Sequence changes in a minibinder against a Cytophagales HTH tetR-type domain-containing protein

Target, an HTH tetR-type domain-containing protein from Cytophagales: MPIQKTTKKEIIATSYQVFRRQGYHRTTLEQLAKATGLTKGVFYHHFKNKEAIMQEVLRTSHSYFSTKVFSIAYQDELPARERMQQMIEASNRILTKDCYGCIFANTALEINHIEKELAQFTRDFFEAWEKAFTHILESEYQPNKARLLAQQIIADIEGSLILVQVHQDKEIIMRAYERTMKHLE

Starting binder: MKNLTDEEIIEKVQRFHQLYLELRELAEKKGIDEYSEENAFEFMPGMDPDDEKDVEEIERLIEALK

The predicted pose of the binder on its target:
Amino acid sequence: MPIQKTTKKEIIATSYQVFRRQGYHRTTLEQLAKATGLTKGVFYHHFKNKEAIMQEVLRTSHSYFSTKVFSIAYQDELPARERMQQMIEASNRILTKDCYGCIFANTALEINHIEKELAQFTRDFFEAWEKAFTHILESEYQPNKARLLAQQIIADIEGSLILVQVHQDKEIIMRAYERTMKHLE
Amino acid sequence: MKNLTDEEIIEKVQRFHQLYLELRELAEKKGIDEYSEENAFEFMPGMDPDDEKDVEEIERLIEALK
């Protein structure tokens, strides 16, 4: 205990878990400090305010998702269907590990144009996801149609994740993944 | 699965955080880099602090390194 200290990266990772469960507005700096085993004063040494840590959580989450999920879309040596299947499997491991859904969608809905900088983080994430799906779908569809299908797929996935949260039933999202794969049959 | 209060959420996340710190300390002593602070965000999103199977898994990893 005395020789192990919570680091900034561990604060971000643990805060990710709290924000996904409680949302942005309900989470207090005191709760984040408690979750990381830090006093409020020590926590302030790392992060000036709640917005600062949420920005780091969203930025780090986007980077992680890009590395583990979006990058698969651009492995052009693989068939489009295989890239889609692998991207869905990778995203599922992140999005459905629990029933708290997608931090970007939940944040977007919660802040609803009130928090301009946080809103930009959610826009950047969904634009990157749209681009990844569009790239895969362009193997079989004209660019404008591929983009509209990508938007439809994201809406289906995110809508299904909301229903997973409401019903506590992960089969709902599995059916959305099946619908997604049918675009490349 | 039962809805958790805010207090229960923080308690479960805190407990998992402490388990991760213990795992990192043990792994560092053995020269294993997988659970370093640099990899915290790679490891922790793959785990659910509310799921007893995941708590048991990290506890198993800890015991394996002792």

All structures and mutation effects described here were predicted by computation, and none was measured.

1. The first round tested D48E against the starting baseline. The binder's loop residue Asp48 formed a salt bridge with target Arg21 and lay against the like-charged Asp98. The variant was predicted to bind about as tightly as the baseline. Glu48 reached both Arg20 and Arg21 and touched Lys97, but remained near Asp98, which may have limited any benefit.

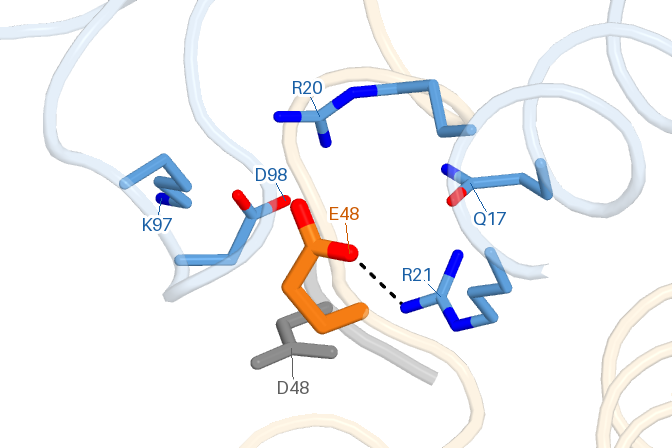
D48E with target Gln17, Arg20, Arg21, Lys97 and Asp98; close-ups show the old side chain in gray, the new in orange and target residues in blue. Throughout, dashed lines are the polar contacts of just the one model drawn; the text goes by what most predictions agree on, which may be fewer bonds.

2. E38K reversed the charge of a binder loop residue that formed a salt bridge with target Lys9. Predicted binding resembled that of the baseline. Lys38 only grazed Lys9, so the lost ion pair probably contributed little.

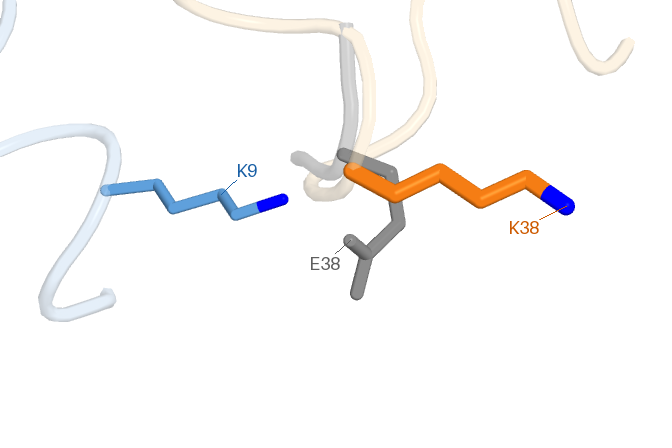
E38K beside target Lys9.

3. F41Q replaced an aromatic residue in the binder's second helix that rested against target Ile12, Ala13, Tyr16, Thr60, Ser61 and Tyr64. Modelling suggested little effect on recognition of the target. Gln41 touched only Lys9 and Thr60, and the contacts did not explain why so much packing could be lost without cost.

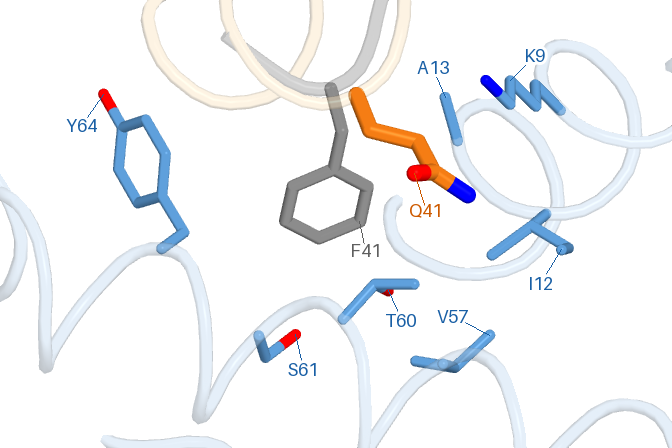
F41Q among target Lys9, Ile12, Ala13, Thr60, Ser61 and Tyr64.

4. E25D shortened an acidic side chain in the binder's first helix that brushed target Ile3 and Gln4. In silico, the mutation raised affinity, and the variant became the baseline. Asp25 made only a marginal contact with Gln4, leaving the gain without an evident structural explanation.

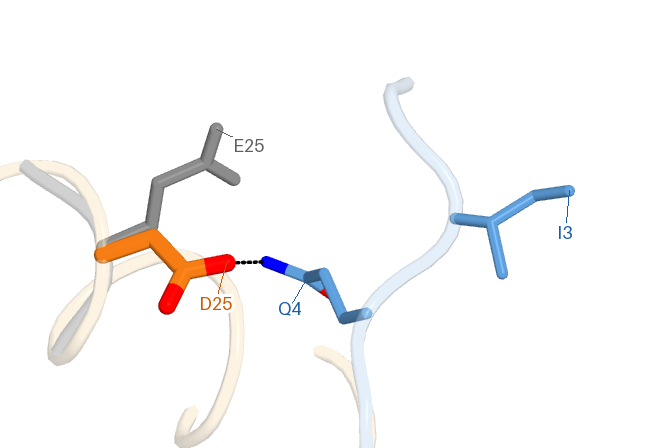
E25D near target Ile3 and Gln4.

5. H17N altered the binder's first helix, where His17 hydrogen-bonded to target Thr6, Thr14 and the Thr36 backbone, and packed against all three and Glu10. The variant was predicted to bind more loosely and was discarded. Asn17 kept the bonds to Thr14 and Thr36 but lost Thr6 and much of the packing. The smaller amide apparently could not span this polar site as the imidazole ring had.

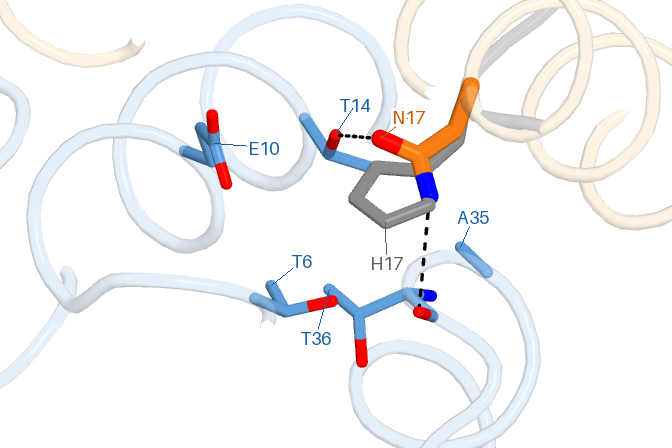
H17N with target Thr6, Glu10, Thr14, Ala35 and Thr36.

6. P45V replaced a proline in the binder's second helix that, in the baseline, contacted only target Tyr64. Computed binding surpassed that of the baseline, and the mutation was carried forward alongside E25D. Val45 lay against Tyr16, Tyr64 and Ile94, while binder Tyr20 gained a hydrogen bond to target Glu10. The branched side chain plausibly fitted this hydrophobic patch better, although removing proline may also have eased the helix geometry.

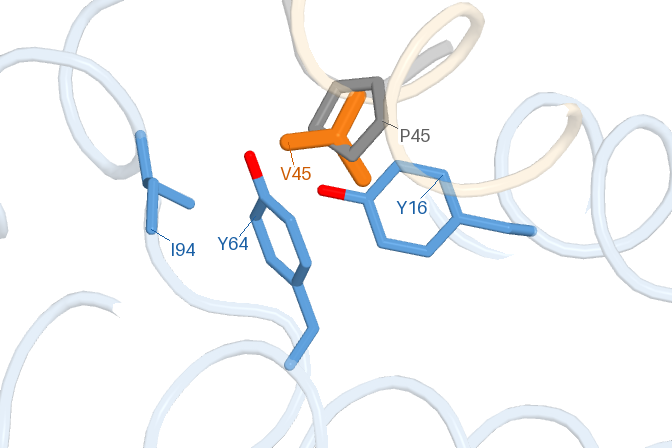
P45V with target Tyr16, Tyr64 and Ile94.

7. D50L removed a binder loop carboxylate that paired with target Arg21 and hydrogen-bonded to Tyr100. The model indicated essentially unchanged recognition, and the baseline stood. Leu50 lost both polar interactions but leaned on Arg21, and the backbone of binder Gly46 gained a hydrogen bond to target Lys97. These contacts may have compensated.

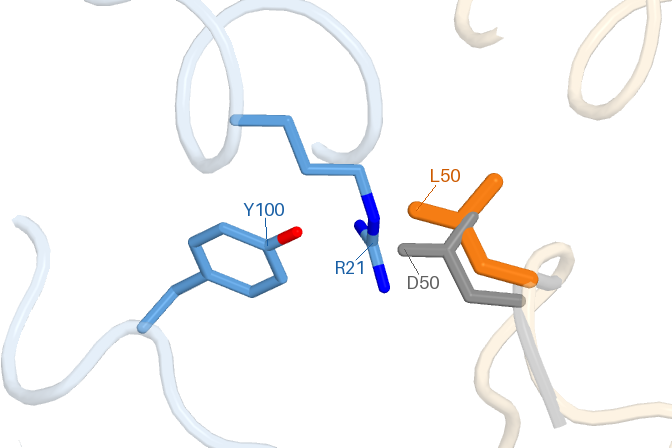
D50L beside target Arg21 and Tyr100.

8. R24W changed an arginine in the binder's first helix that formed a salt bridge with target Glu10 and a hydrogen bond to the Lys5 backbone. The mutation was expected to lower affinity and was not kept. Trp24 merely rested on Lys5, and the hydrogen bond from binder Tyr20 to target Glu10 also disappeared. A bulky, neutral ring evidently could not replace the charge and hydrogen-bond donors of arginine.

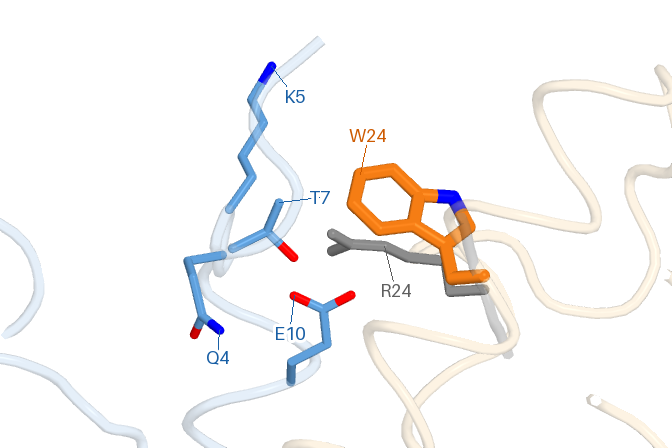
R24W with target Gln4, Lys5, Thr7 and Glu10.

9. I9E placed a charge in the binder's first helix, where Ile9 lay against target Arg21. The variant was predicted to bind much as the baseline did. Glu9 paired with Arg26 instead, and binder Glu11 formed a salt bridge with target Lys34. Nonpolar packing seemed to have been traded for ion pairs of similar value.

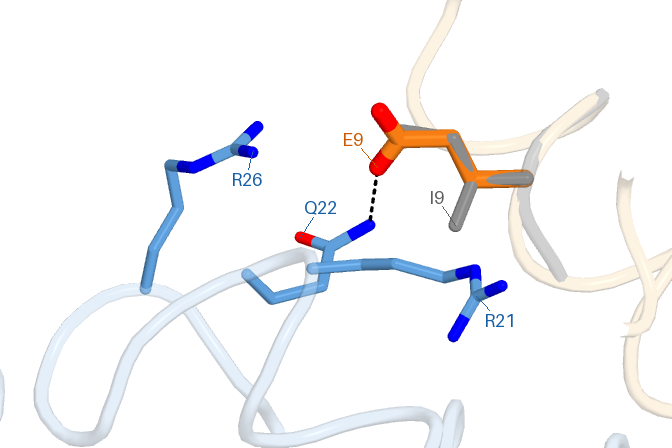
I9E with target Arg21, Gln22 and Arg26.

10. E38Y returned to the binder loop glutamate that paired with target Lys9. Modelled binding was comparable to that of the baseline. Tyr38 and the neighboring binder Glu37 both packed against Lys9. Together with round 2, this suggested that position 38 did not need a negative charge.

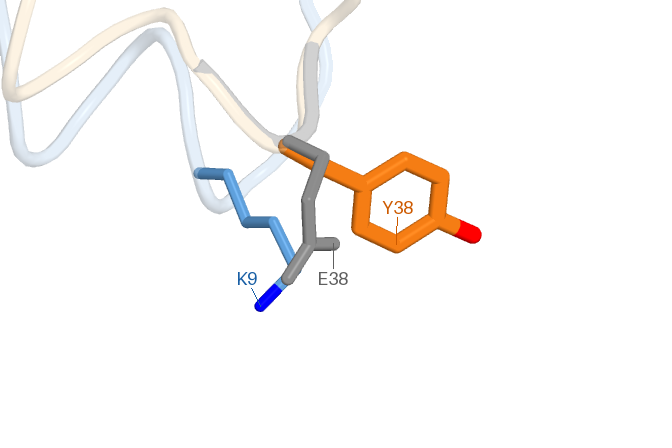
E38Y beside target Lys9.

11. H17G removed the binder side chain that bridged target Thr6, Glu10, Thr14 and Thr36. Modelling suggested that this hindered recognition, and His17 was retained. Gly17 made no persistent target contact, and binder Tyr20 lost its hydrogen bond to target Glu10. As with asparagine, incomplete filling of the site was the likely cause, perhaps compounded by glycine's low helix propensity.

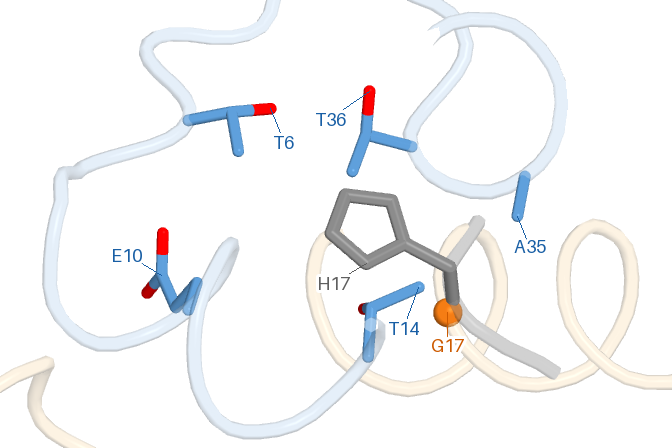
H17G with target Thr6, Glu10, Thr14, Ala35 and Thr36.

12. M47R changed a binder loop residue whose backbone hydrogen-bonded to target Gln17. In silico, affinity was largely unaltered. Arg47 kept that bond, although binder Val45 lost contact with target Ile94. Because position 47 engaged the target through its main chain, the side chain probably mattered little.

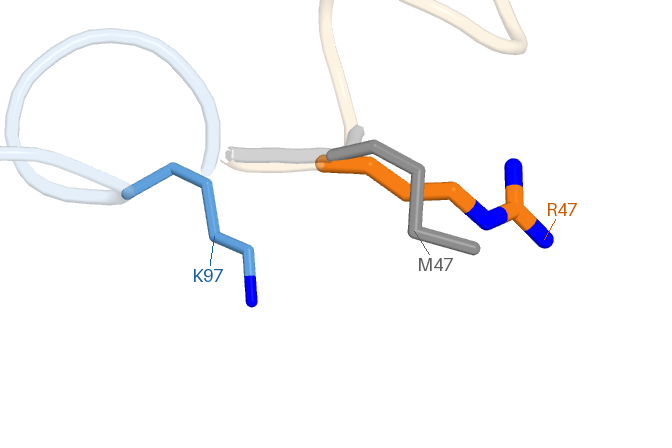
M47R near target Lys97.

13. E11A truncated a glutamate in the binder's first helix that only skimmed target Lys34. The variant was predicted to bind about as well as the baseline. Ala11 had no lasting target contact, consistent with a peripheral position that had little to lose.

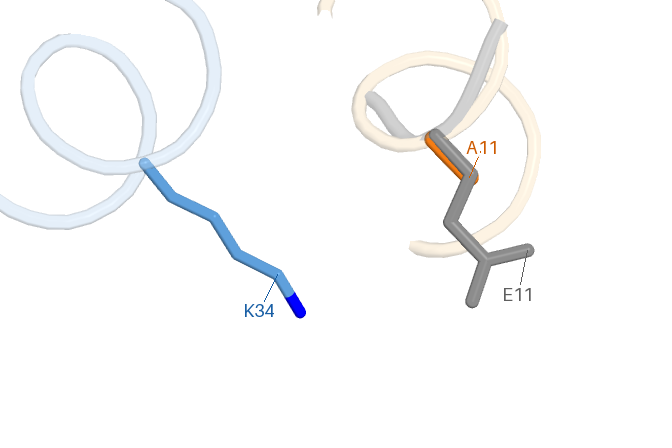
E11A near target Lys34.

14. D6E lengthened an acidic residue, early in the binder's first helix, that formed a salt bridge with target Arg26. Computed binding remained close to that of the baseline. Glu6 preserved the bridge, touched Gln22 and hydrogen-bonded to Gln31. Such polar additions may have been worth little more than the contacts with water that they replaced.

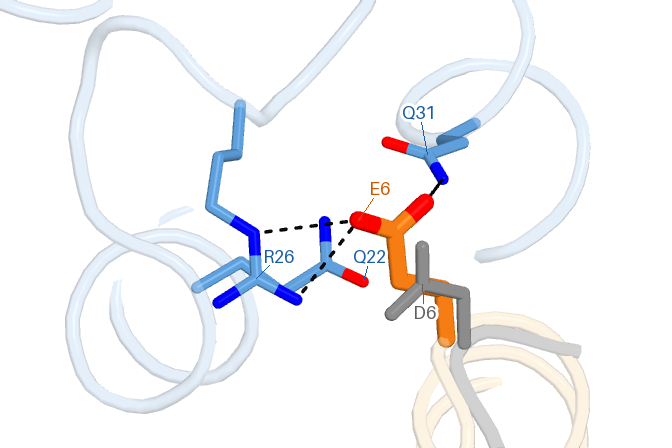
D6E with target Gln22, Arg26 and Gln31.

15. D50Q put a neutral amide in place of the binder aspartate that engaged target Arg21 and Tyr100. The model suggested no appreciable effect on recognition. Gln50 hydrogen-bonded to both residues and lay along Arg21. As leucine had also been tolerated, the charge at this position appeared dispensable.

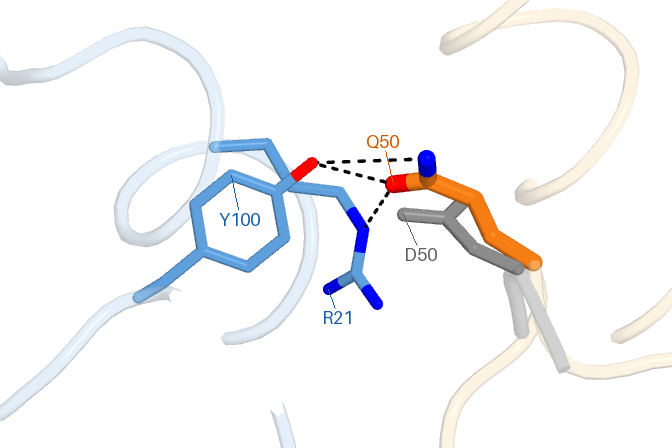
D50Q beside target Arg21 and Tyr100.

16. D6M substituted a nonpolar side chain for the binder aspartate paired with target Arg26. Expected affinity stayed about the same. Met6 gave up the salt bridge and rested against Gln22. With round 14, this implied that polar contacts at this end of the helix contributed little.

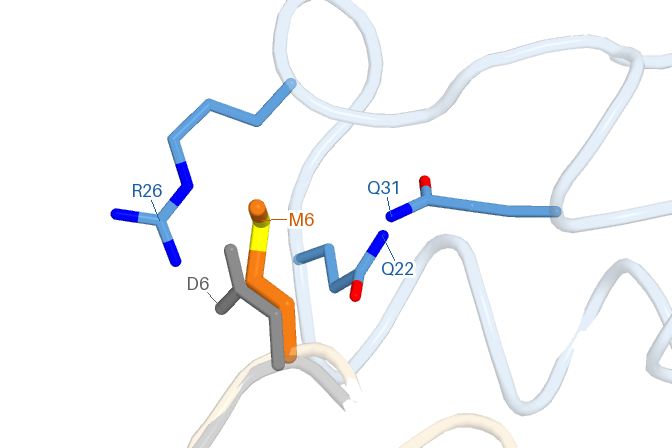
D6M with target Gln22, Arg26 and Gln31.

17. M44F introduced a ring into the binder's second helix, where Met44 packed against target Ala13 and Gln17 and bonded to Gln17 through its backbone. The variant was predicted to bind much like the baseline and was not adopted. Phe44 kept the backbone bond and lay against Ala13 and Thr14, suggesting that either large hydrophobic residue could cover this surface.

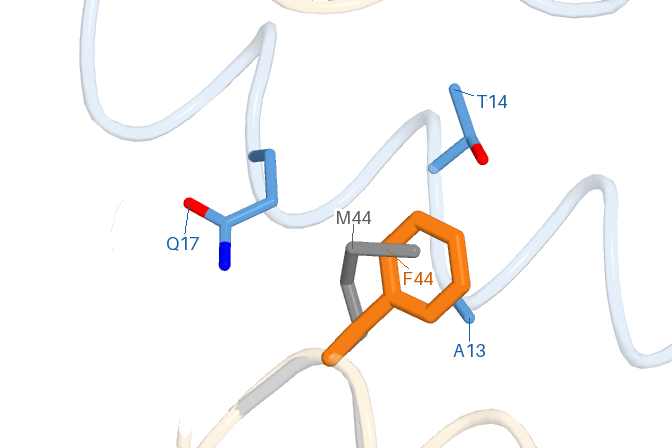
M44F with target Ala13, Thr14 and Gln17.

The best design carried only E25D and P45V, and its predicted binding was far better than that of the starting binder, with a confidently modelled interface.

Final binder: MKNLTDEEIIEKVQRFHQLYLELRDLAEKKGIDEYSEENAFEFMVGMDPDDEKDVEEIERLIEALK

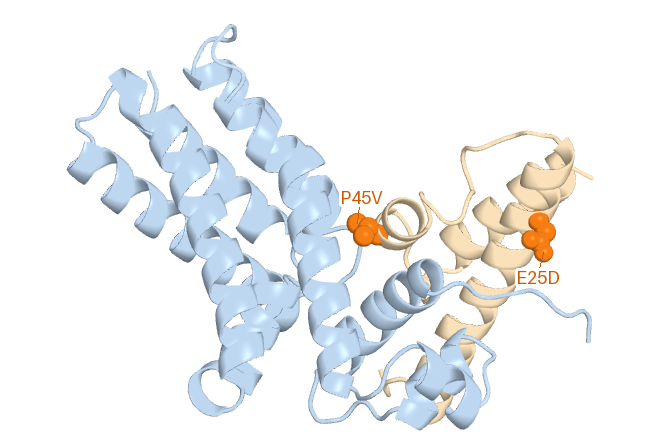
The final complex, with the target in pale blue, the binder in pale orange and the side chains that differ from the start as orange spheres.

Overall, the predictions favored a binder with histidine at position 17, spanning target Thr6, Thr14 and Thr36, and arginine at position 24, engaging target Glu10 and the Lys5 backbone. They also favored valine over proline at position 45, against the target's hydrophobic Tyr16, Tyr64 and Ile94, and aspartate over glutamate at position 25, for reasons that remained unclear. Binder Ile10, Val13, Gln14 and Tyr20 also lined the interface but were never varied. Binder Phe41 made broad contacts, yet glutamine was tolerated there in the starting design, and position 44 accepted methionine or phenylalanine.

Binder positions 6, 9, 11, 38, 47, 48 and 50 accepted every substitution tried, and adding or removing salt bridges there made little predicted difference. The changes that the predictions disfavored were shrinking His17 and replacing Arg24 with a bulky neutral ring, both of which disrupted the polar network around target Glu10.